Mutational analysis of a nanobody designed against a FlgD/Vpr Ig-like domain-containing protein

The target was a bacterial FlgD/Vpr Ig-like domain-containing protein, or possibly one domain of it.

Target sequence: MHQNYPNPFNPSTEIRFEIPTARDVQLRIYNQLGQTVRTLVDNRMKAGTYALEWDGQDQMGRSVASGVYFYNLEAGDFNQIRKMTLVK

Starting nanobody, numbered sequentially along the chain: EVQLVESGGGLVQPGGSLRLSCAASGFTFSNYLMSWVRQAPGKGLEWVSYIFPDGSTTNYADSVKGRFTISRDNSKNTLYLQMNSLRAEDTASYYCARGFGPYSPNAVWGQGTLVTVSS

Predicted starting complex, target first:
Amino acid sequence: MHQNYPNPFNPSTEIRFEIPTARDVQLRIYNQLGQTVRTLVDNRMKAGTYALEWDGQDQMGRSVASGVYFYNLEAGDFNQIRKMTLVK
Amino acid sequence: EVQLVESGGGLVQPGGSLRLSCAASGFTFSNYLMSWVRQAPGKGLEWVSYIFPDGSTTNYADSVKGRFTISRDNSKNTLYLQMNSLRAEDTASYYCARGFGPYSPNAVWGQGTLVTVSS
């Protein structure tokens, strides 16, 4: 999973990742308190390269505050967490 | 099998210190953000602290900031919580968690270790 671009961002950023073989994939966004803000992916995905956009909104469709957020990819045994910065 | 085993709890006087340990097995410890979570008697779960996989980023609940220090040793698959200046309100069972504490849908938890702060 790659670093998001742009970073810092306003209000949208792109997250790129590769899935080498079909598997269950979760991609979640967390705030600095570790609370889940948004689930972008929670399903089985085919092998491939993906690019997903986060629009700076929570699961309820509300805009989130400026600050540091974390995004975590879980795909089988693979796990990676990265930081991103929203600047409004 | 993923296992998290906490230790180091006990009885301590107010103002005292304790160091908690969490031994991790059954997964690649160095890939995961790790958390401490606590539950006071008759209360809900409270997030205490987290630490990034490489140890570069830490955060704390306001109630423990400045008194508690989270750390990890990835060569030993061990998570730590140094607790200083303990108060009666810190009395709780302390749990090691893989991922972001009480709000993570796939959190893996240990059995907990009891900390009692009493005069």
């Amino acid at each position: 999973m790659h670093q998001n671009y742009p970073n810092p961002f306003n209000p949208s950023t792109e997250i790129r990742f590769e899935i080498p073989t079909a598997r269950d994939v979760q991609l979640r966004i967390y705030n600095q308190l570790g609370q889940t803000v948004r689930t972008l992916v929670d399903n089985r995905m085919k092998a491939g390269t993906y690019a997903l956009e986060w629009d700076g909104q929570d699961q309820m469709g509300r805009s989130v505050a400026s600050g540091v957020y974390f995004y975590n990819l879980e795909a089988g045994d693979f796990n990676q967490i990265r930081k991103m910065t929203l600047v409004k | 099998e993923v296992q998290l085993v906490e230790s180091g709890g006990g009885l301590v006087q107010p103002g005292g210190s304790l160091r908690l340990s969490c031994a991790a097995s059954g997964f690649t410890f160095s890939n995961y953000l790790m958390s401490w979570v606590r539950q006071a008697p008759g209360k809900g779960l409270e997030w205490v602290s987290y630490i990034f996989p490489d140890g570069s980023t830490t955060n704390y609940a306001d109630s423990v900031k400045g008194r508690f220090t989270i750390s990890r040793d990835n060569s030993k698959n061990t998570l730590y919580l140094q607790m200083n200046s303990l108060r009666a309100e810190d009395t709780a069972s302390y749990y090691c968690a893989r991922g972001f504490g009480p709000y993570s849908p796939n959190a893996v938890w240990g059995q907990g270790t009891l900390v009692t702060v009493s005069s």

All structures and binding outcomes were predicted by computer rather than measured.

The first mutant changed the nanobody's Phe52 to Glu in CDR2 and Pro105 to Tyr in CDR3, and was predicted to bind far more weakly than the starting design. Phe52 had rested against target Phe70, Ile81 and Lys83, and Pro105 against target Arg28. The mutant could not be placed reliably on the target. A carboxylate probably suited the hydrophobic Phe70 and Ile81 poorly, despite the nearby lysine, although either mutation could have been responsible.

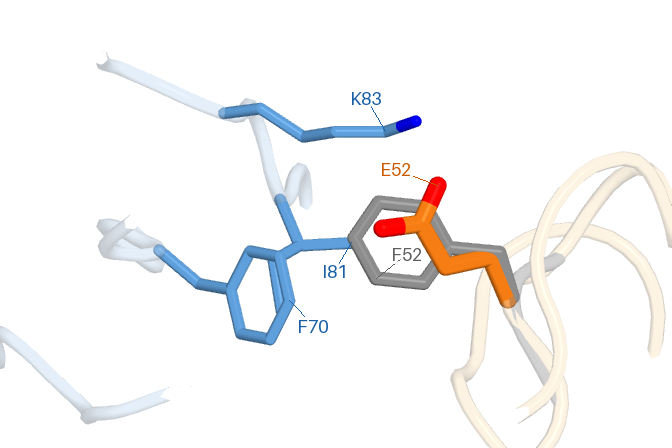
Phe52 to Glu, overlaid on the earlier pose, with the old side chain in gray, the new in orange, and target Phe70, Ile81 and Lys83 in blue. In every panel, a dashed line is a polar contact in that particular model; the text follows the consensus of the predictions, so the two can differ.

Tyr103 to Ser and Ser104 to His, both in CDR3, together increased predicted affinity over the starting design. Position 103 gave up its contact with target Gln35. Whereas Ser104 had had no stable partner, His104 lay against target Tyr30 and hydrogen-bonded to it and to target Glu74. The imidazole's longer reach and polar nitrogens plausibly outweighed the lost contact, though the mutations were not tested separately. This mutant became the current lead.

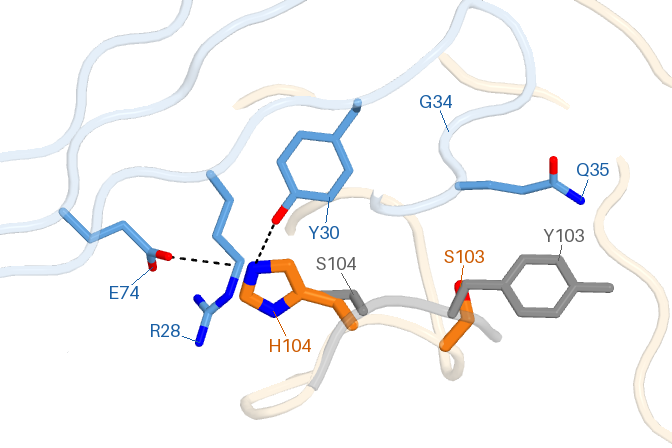
Tyr103 to Ser and Ser104 to His, with target Arg28, Tyr30, Gly34, Gln35 and Glu74.

Tyr32 to Asp and Leu33 to Ile in CDR1, combined with Pro105 to Ala, were predicted to be strongly deleterious. In the current lead, Tyr32 met target Asn79, Leu33 grazed target Ile81, and Pro105 met target Arg28. No dependable binding mode emerged. Besides removing an aromatic surface, Asp32 may have been repelled by the target's nearby Glu74 and Asp77.

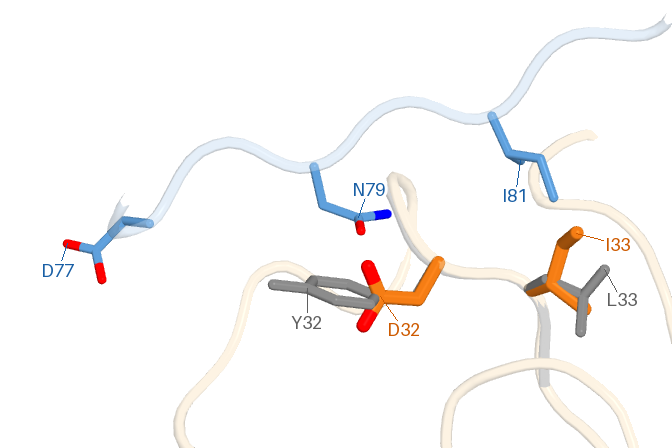
Tyr32 to Asp and Leu33 to Ile, overlaid on the earlier pose, with target Asp77, Asn79 and Ile81.

Predicted affinity also fell steeply with Phe52 to Ile, Ser56 to Asp and Thr57 to Asp, all in CDR2. Phe52 had covered target Phe70, Ile81 and Lys83, while Ser56 brushed that lysine and Thr57 hydrogen-bonded to it. Aspartates could in principle pair with a lysine, but the modelled complex was too uncertain to show this. Loss of the aromatic ring and the cost of desolvating the acids were both possible causes.

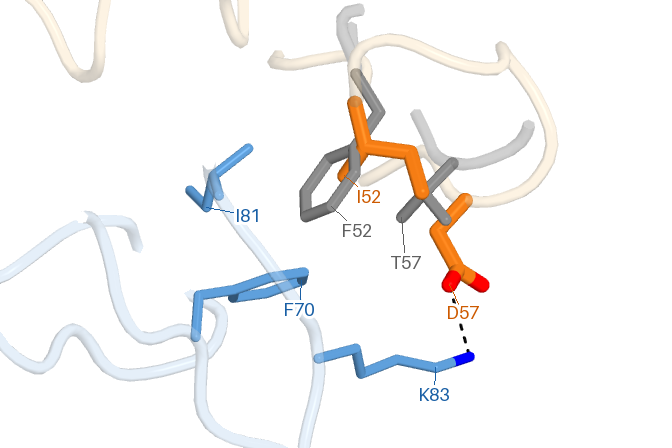
Phe52 to Ile and Thr57 to Asp, with target Phe70, Ile81 and Lys83.

The single CDR2 mutation Pro53 to Gly was predicted to weaken binding greatly. The proline ring had sat against target Ile81, and the glycine mutant had no well-defined position on the target. Glycine removes that nonpolar surface and frees the backbone, so the loop may have lost both a contact and its shape.

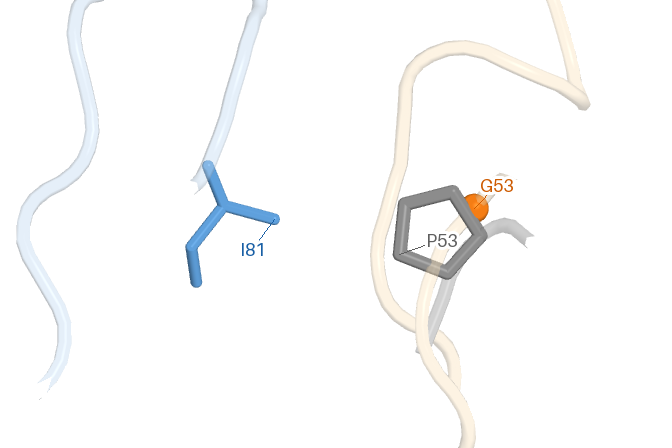
Pro53 to Gly, with target Ile81.

With Tyr32 to Arg alone, the nanobody was predicted to bind more tightly. Arg32 preserved the tyrosine's contact with target Asn79 and added a salt bridge to target Glu74. Hydrogen bonds were lost between the nanobody's Asn31 backbone and target Asn79, and between its Asn106 and target Gln26. A long, positive side chain beside an acidic patch appeared to be worth that cost, and the mutant became the current lead.

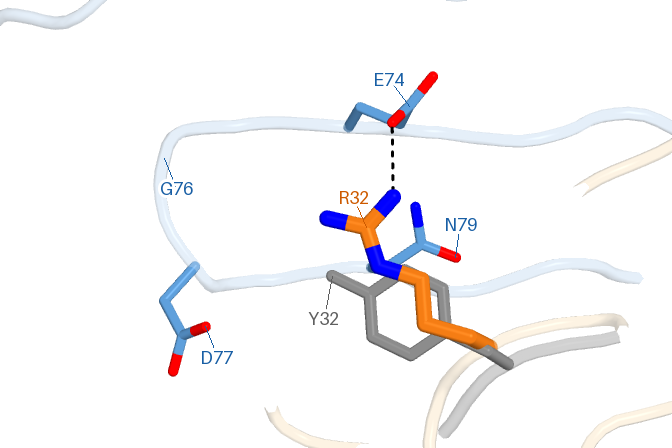
Tyr32 to Arg, with target Glu74, Gly76, Asp77 and Asn79.

Thr57 to Ile, together with the CDR3 mutations Phe100 to Trp and Ser103 to Asp, was predicted to be beneficial. Position 57 exchanged its hydrogen bond to target Lys83 for nonpolar contact with target Phe70. Trp100 covered target Tyr30, Gly34, Phe70 and Ile81, as phenylalanine had, and added a hydrogen bond to target Asn72, for which its indole NH offers a donor. Asp103 only skimmed target Thr36.

Elsewhere in the nanobody, Arg32 gained a hydrogen bond to the backbone of target Gly76, Leu33 settled against target Ile81, and framework Trp47 met the target's own Leu33. Nanobody Tyr50 and Phe52 lost contact with target Phe70 and Lys83, respectively. A better fit over the hydrophobic surface was a likely explanation, and all three mutations were carried into the current lead.

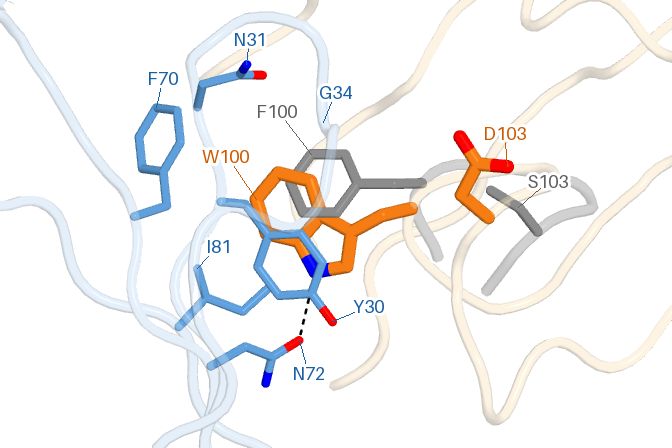
Phe100 to Trp and Ser103 to Asp, with target Tyr30, Asn31, Gly34, Phe70, Asn72 and Ile81.

Changing Arg32 to Gln and Asp103 to Leu sharply decreased predicted affinity. Gln32 still reached target Asn79, but lacked the salt bridge to Glu74 and the hydrogen bond to Gly76. Leu103 found no lasting partner, and nanobody Tyr50 lost contact with target Leu33 and Gly34. Since Asp103 had been peripheral, removal of the positive charge at position 32 seemed the likelier cause.

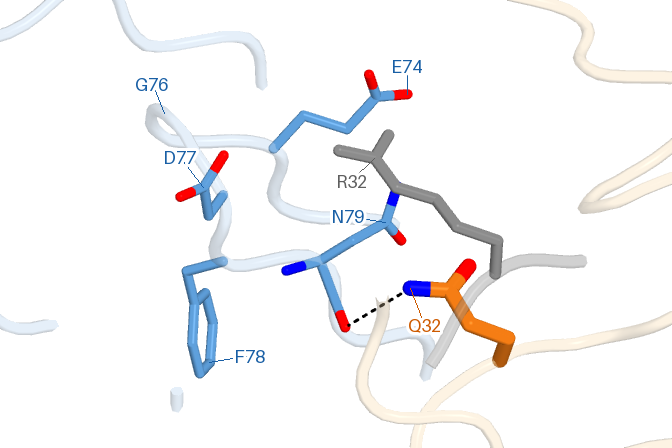
Arg32 to Gln, with target Glu74, Gly76, Asp77, Phe78 and Asn79.

A CDR3 mutant carrying Trp100 to Leu and Asn106 to Gly was predicted to bind much more weakly than the current lead. Its contacts could not be assigned reliably. Asn106 had only lightly touched target Gln26, Arg28 and Glu74, so the larger loss was probably at position 100, where leucine offers neither a broad ring nor a donor for target Asn72.

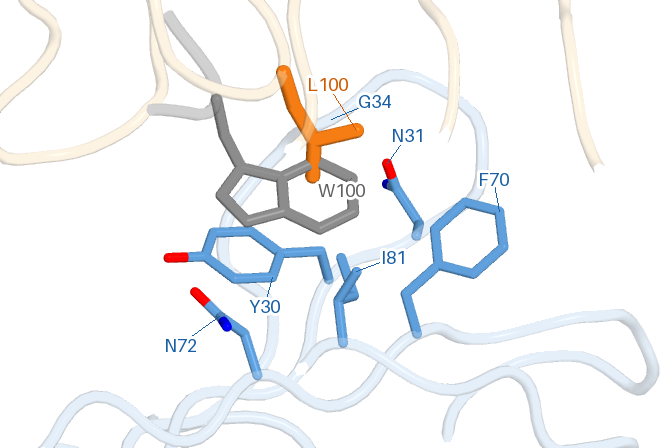
Trp100 to Leu, with target Tyr30, Gly34, Phe70, Asn72 and Ile81.

Asn31 to His in CDR1, paired with Trp100 to Tyr, was predicted to be highly deleterious. The nanobody's Asn31 had hydrogen-bonded to the backbone of target Asp77 and, through its own backbone, once again to target Asn79. No credible complex was obtained, although position 100 remained aromatic. The tyrosine hydroxyl may have fitted poorly, or histidine may have disturbed the CDR1 hydrogen bonds.

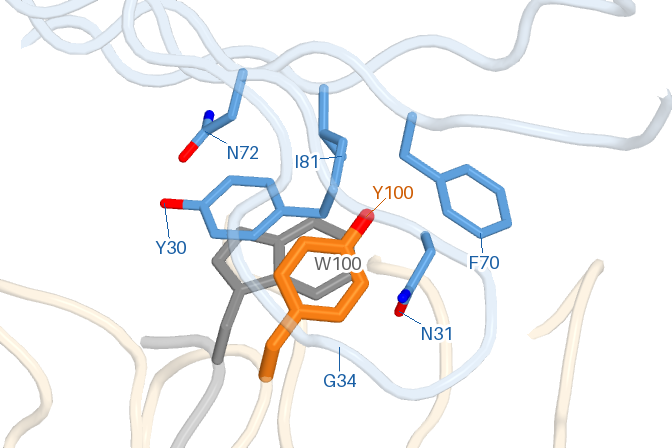
Trp100 to Tyr, with target Tyr30, Gly34, Phe70, Asn72 and Ile81.

The combination of Asn31 to Glu, Asn59 to Phe and Trp100 to Glu caused a large drop in predicted affinity. The binding mode was unresolved. Asn59, in CDR2, had hydrogen-bonded to the backbone of target Gln32, which a phenyl ring cannot do. The glutamates probably added to the damage by placing negative charge near target Asp77 and on the largely nonpolar surface beneath Trp100.

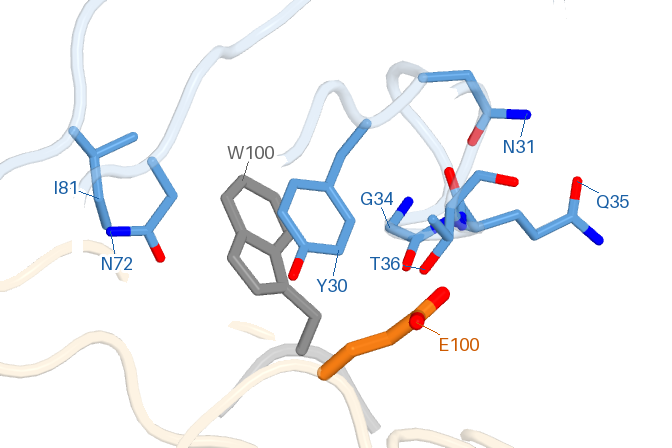
Trp100 to Glu, overlaid on the earlier pose, with target Tyr30, Gly34, Gln35, Thr36, Asn72 and Ile81.

Ile57 to Val, Trp100 to Pro and Asn106 to Gly likewise gave far weaker predicted binding, with no trustworthy placement. Valine shortened the side chain that had met target Phe70, and proline could hardly span the surface from target Tyr30 to Ile81 as tryptophan had. Introducing both proline and glycine may also have reshaped CDR3.

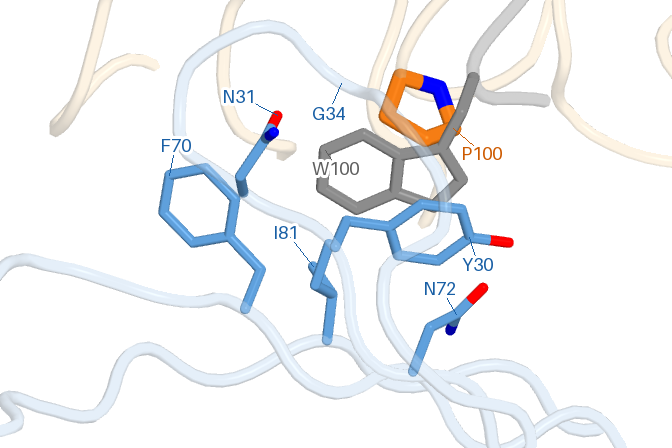
Trp100 to Pro, with target Tyr30, Gly34, Phe70, Asn72 and Ile81.

When Phe27 to Trp in CDR1 was combined with Pro53 to Val, predicted affinity decreased greatly. Phe27 had made glancing contact with target Asp77 and Pro53 had leaned on target Ile81, but neither replacement engaged the target consistently. Taken with the glycine mutant, this suggested that position 53 depended on proline's ring geometry more than on hydrophobicity alone.

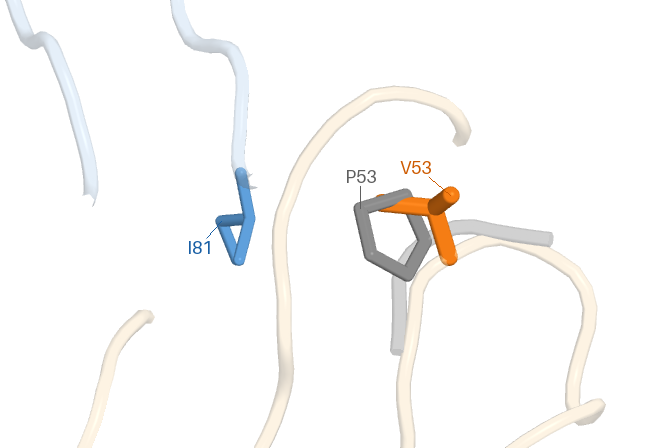
Pro53 to Val, with target Ile81.

The nanobody mutations Leu33 to Gly, Tyr50 to Phe and Phe52 to Asn were jointly predicted to be severely deleterious. Tyr50, in CDR2, had hydrogen-bonded to the backbone of target Gln32 and lain along target Gln32, Leu33 and Gly34. The other two residues had shared target Ile81, with Phe52 also reaching Phe70. The mutant could not be positioned with confidence, plausibly because it lost both a hydroxyl and much nonpolar surface.

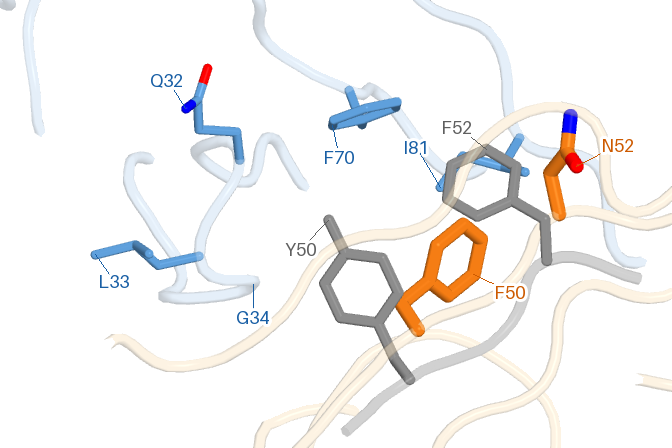
Tyr50 to Phe and Phe52 to Asn, with target Gln32, Leu33, Gly34, Phe70 and Ile81.

A mutant with Asn31 to Asp, Arg32 to Tyr and Trp100 to Ala was predicted to bind far more weakly. Its interface was undetermined, but tyrosine could not keep the salt bridge to target Glu74, and alanine removed the ring covering target Tyr30 and Phe70. Asp31 may also have been repelled by target Asp77.

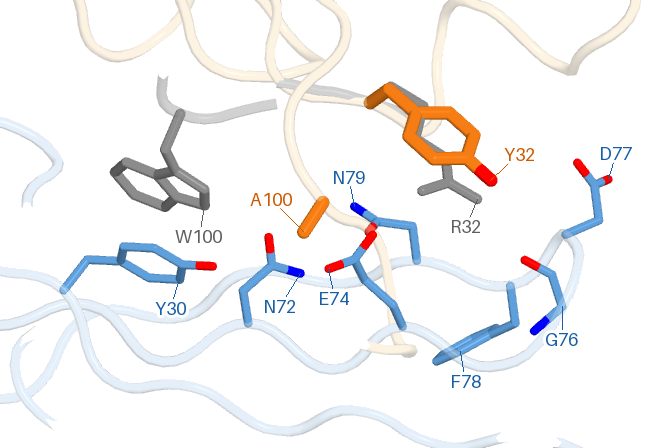
Arg32 to Tyr and Trp100 to Ala, overlaid on the earlier pose, with target Tyr30, Asn72, Glu74, Gly76, Asp77 and Asn79.

Trp100 to Phe and His104 to Ser, both reversions, were combined with Asn106 to Phe and decreased predicted affinity, though less drastically. Phe100 retained target Tyr30, Gly34, Phe70 and Ile81 but not the hydrogen bond to Asn72. Ser104 lost the hydrogen bond to target Tyr30, and Phe106 had no stable partner. The contacts that nanobody Arg32, Leu33 and Trp47 had gained alongside Trp100 disappeared, while Tyr50 returned to target Phe70. Preserved aromatic packing at position 100 may have limited the loss.

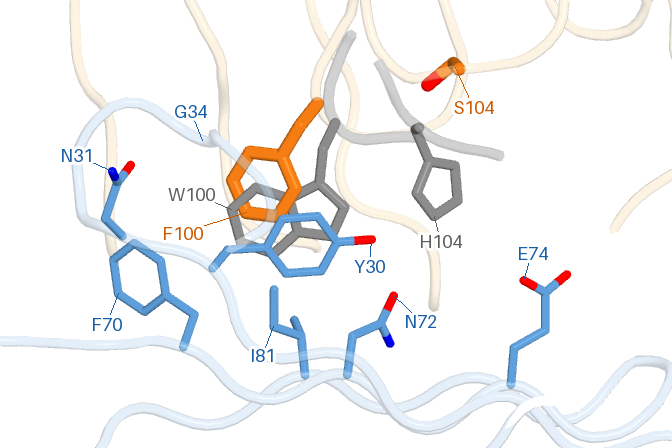
Trp100 to Phe and His104 to Ser, with target Tyr30, Gly34, Phe70, Asn72, Glu74 and Ile81.

For Phe52 to Tyr, Trp100 to Ile and His104 to Val, the predicted loss of affinity was large. No reliable geometry was found. The aliphatic replacements could not reproduce the hydrogen bonds to target Asn72 and Tyr30, and Tyr52 may have brought an unsatisfied hydroxyl close to target Phe70 and Ile81.

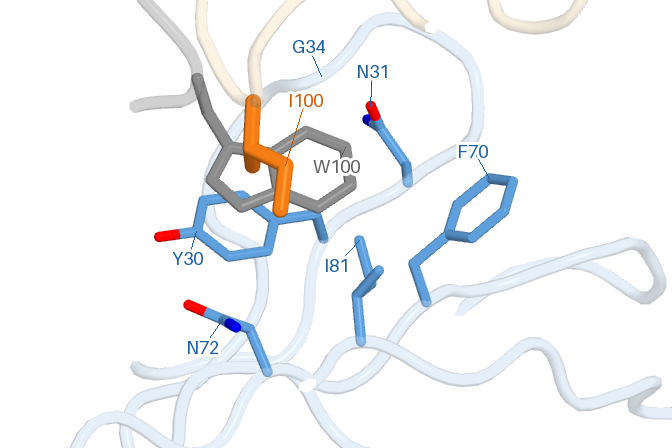
Trp100 to Ile, with target Tyr30, Gly34, Phe70, Asn72 and Ile81.

Changing the nanobody's Phe27 to Tyr, Leu33 to Ile and Asn106 to Phe was predicted to be strongly deleterious, and left the complex poorly defined. Leu33 had rested on target Ile81, whereas the other two residues made only marginal contact. Isoleucine's different branching may have mattered, but the contacts did not explain so large an effect.

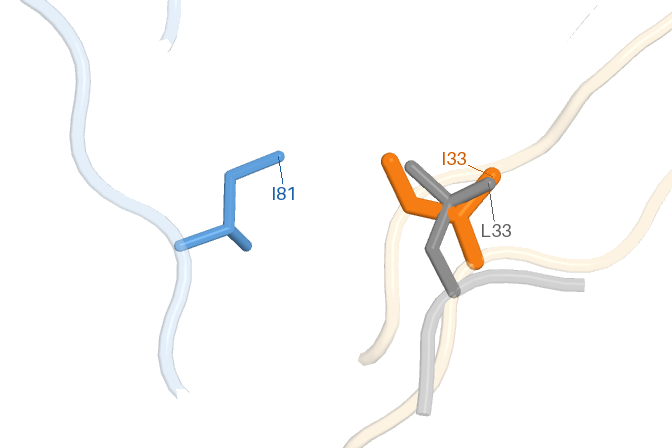
Leu33 to Ile, with target Ile81.

The best design overall carried Tyr32 to Arg, Thr57 to Ile, Phe100 to Trp, Tyr103 to Asp and Ser104 to His. It was predicted to bind much more tightly than the starting nanobody, and its interface was modelled with moderate confidence.

Final sequence: EVQLVESGGGLVQPGGSLRLSCAASGFTFSNRLMSWVRQAPGKGLEWVSYIFPDGSITNYADSVKGRFTISRDNSKNTLYLQMNSLRAEDTASYYCARGWGPDHPNAVWGQGTLVTVSS

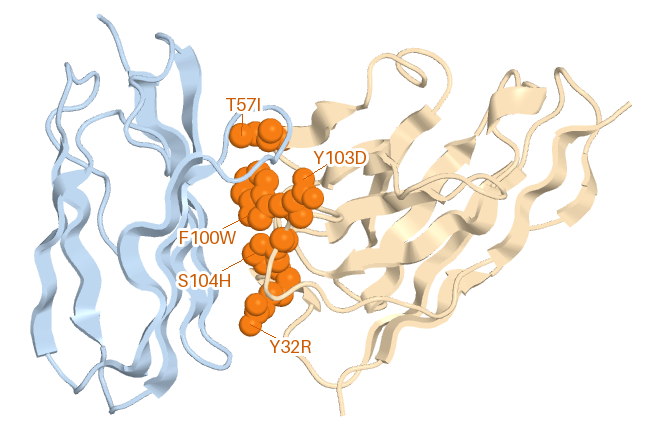
The final complex, with the target in pale blue, the nanobody in pale orange and the side chains that differ from the start as orange spheres.

Overall, the predictions favored a binder that covered the target's strand residues Tyr30, Phe70 and Ile81 with aromatic and nonpolar side chains. Tryptophan at position 100, which also hydrogen-bonded to target Asn72, was central, supported by Phe52, Pro53, Leu33 and Ile57. Around this core they favored a long, positive side chain at position 32 for target Glu74, a hydrogen-bonding ring at 104 for target Tyr30, and the polar groups of Asn31, Tyr50 and Asn59 for the target's loop backbones. They disfavored small, aliphatic or acidic residues at 100, replacement of Phe52 or Pro53, loss of the charge at 32, and acids facing target Glu74 and Asp77. Only the preferences for Arg32 and Pro53 rested on single mutations, and the rest were inferred from combined changes and modelled contacts.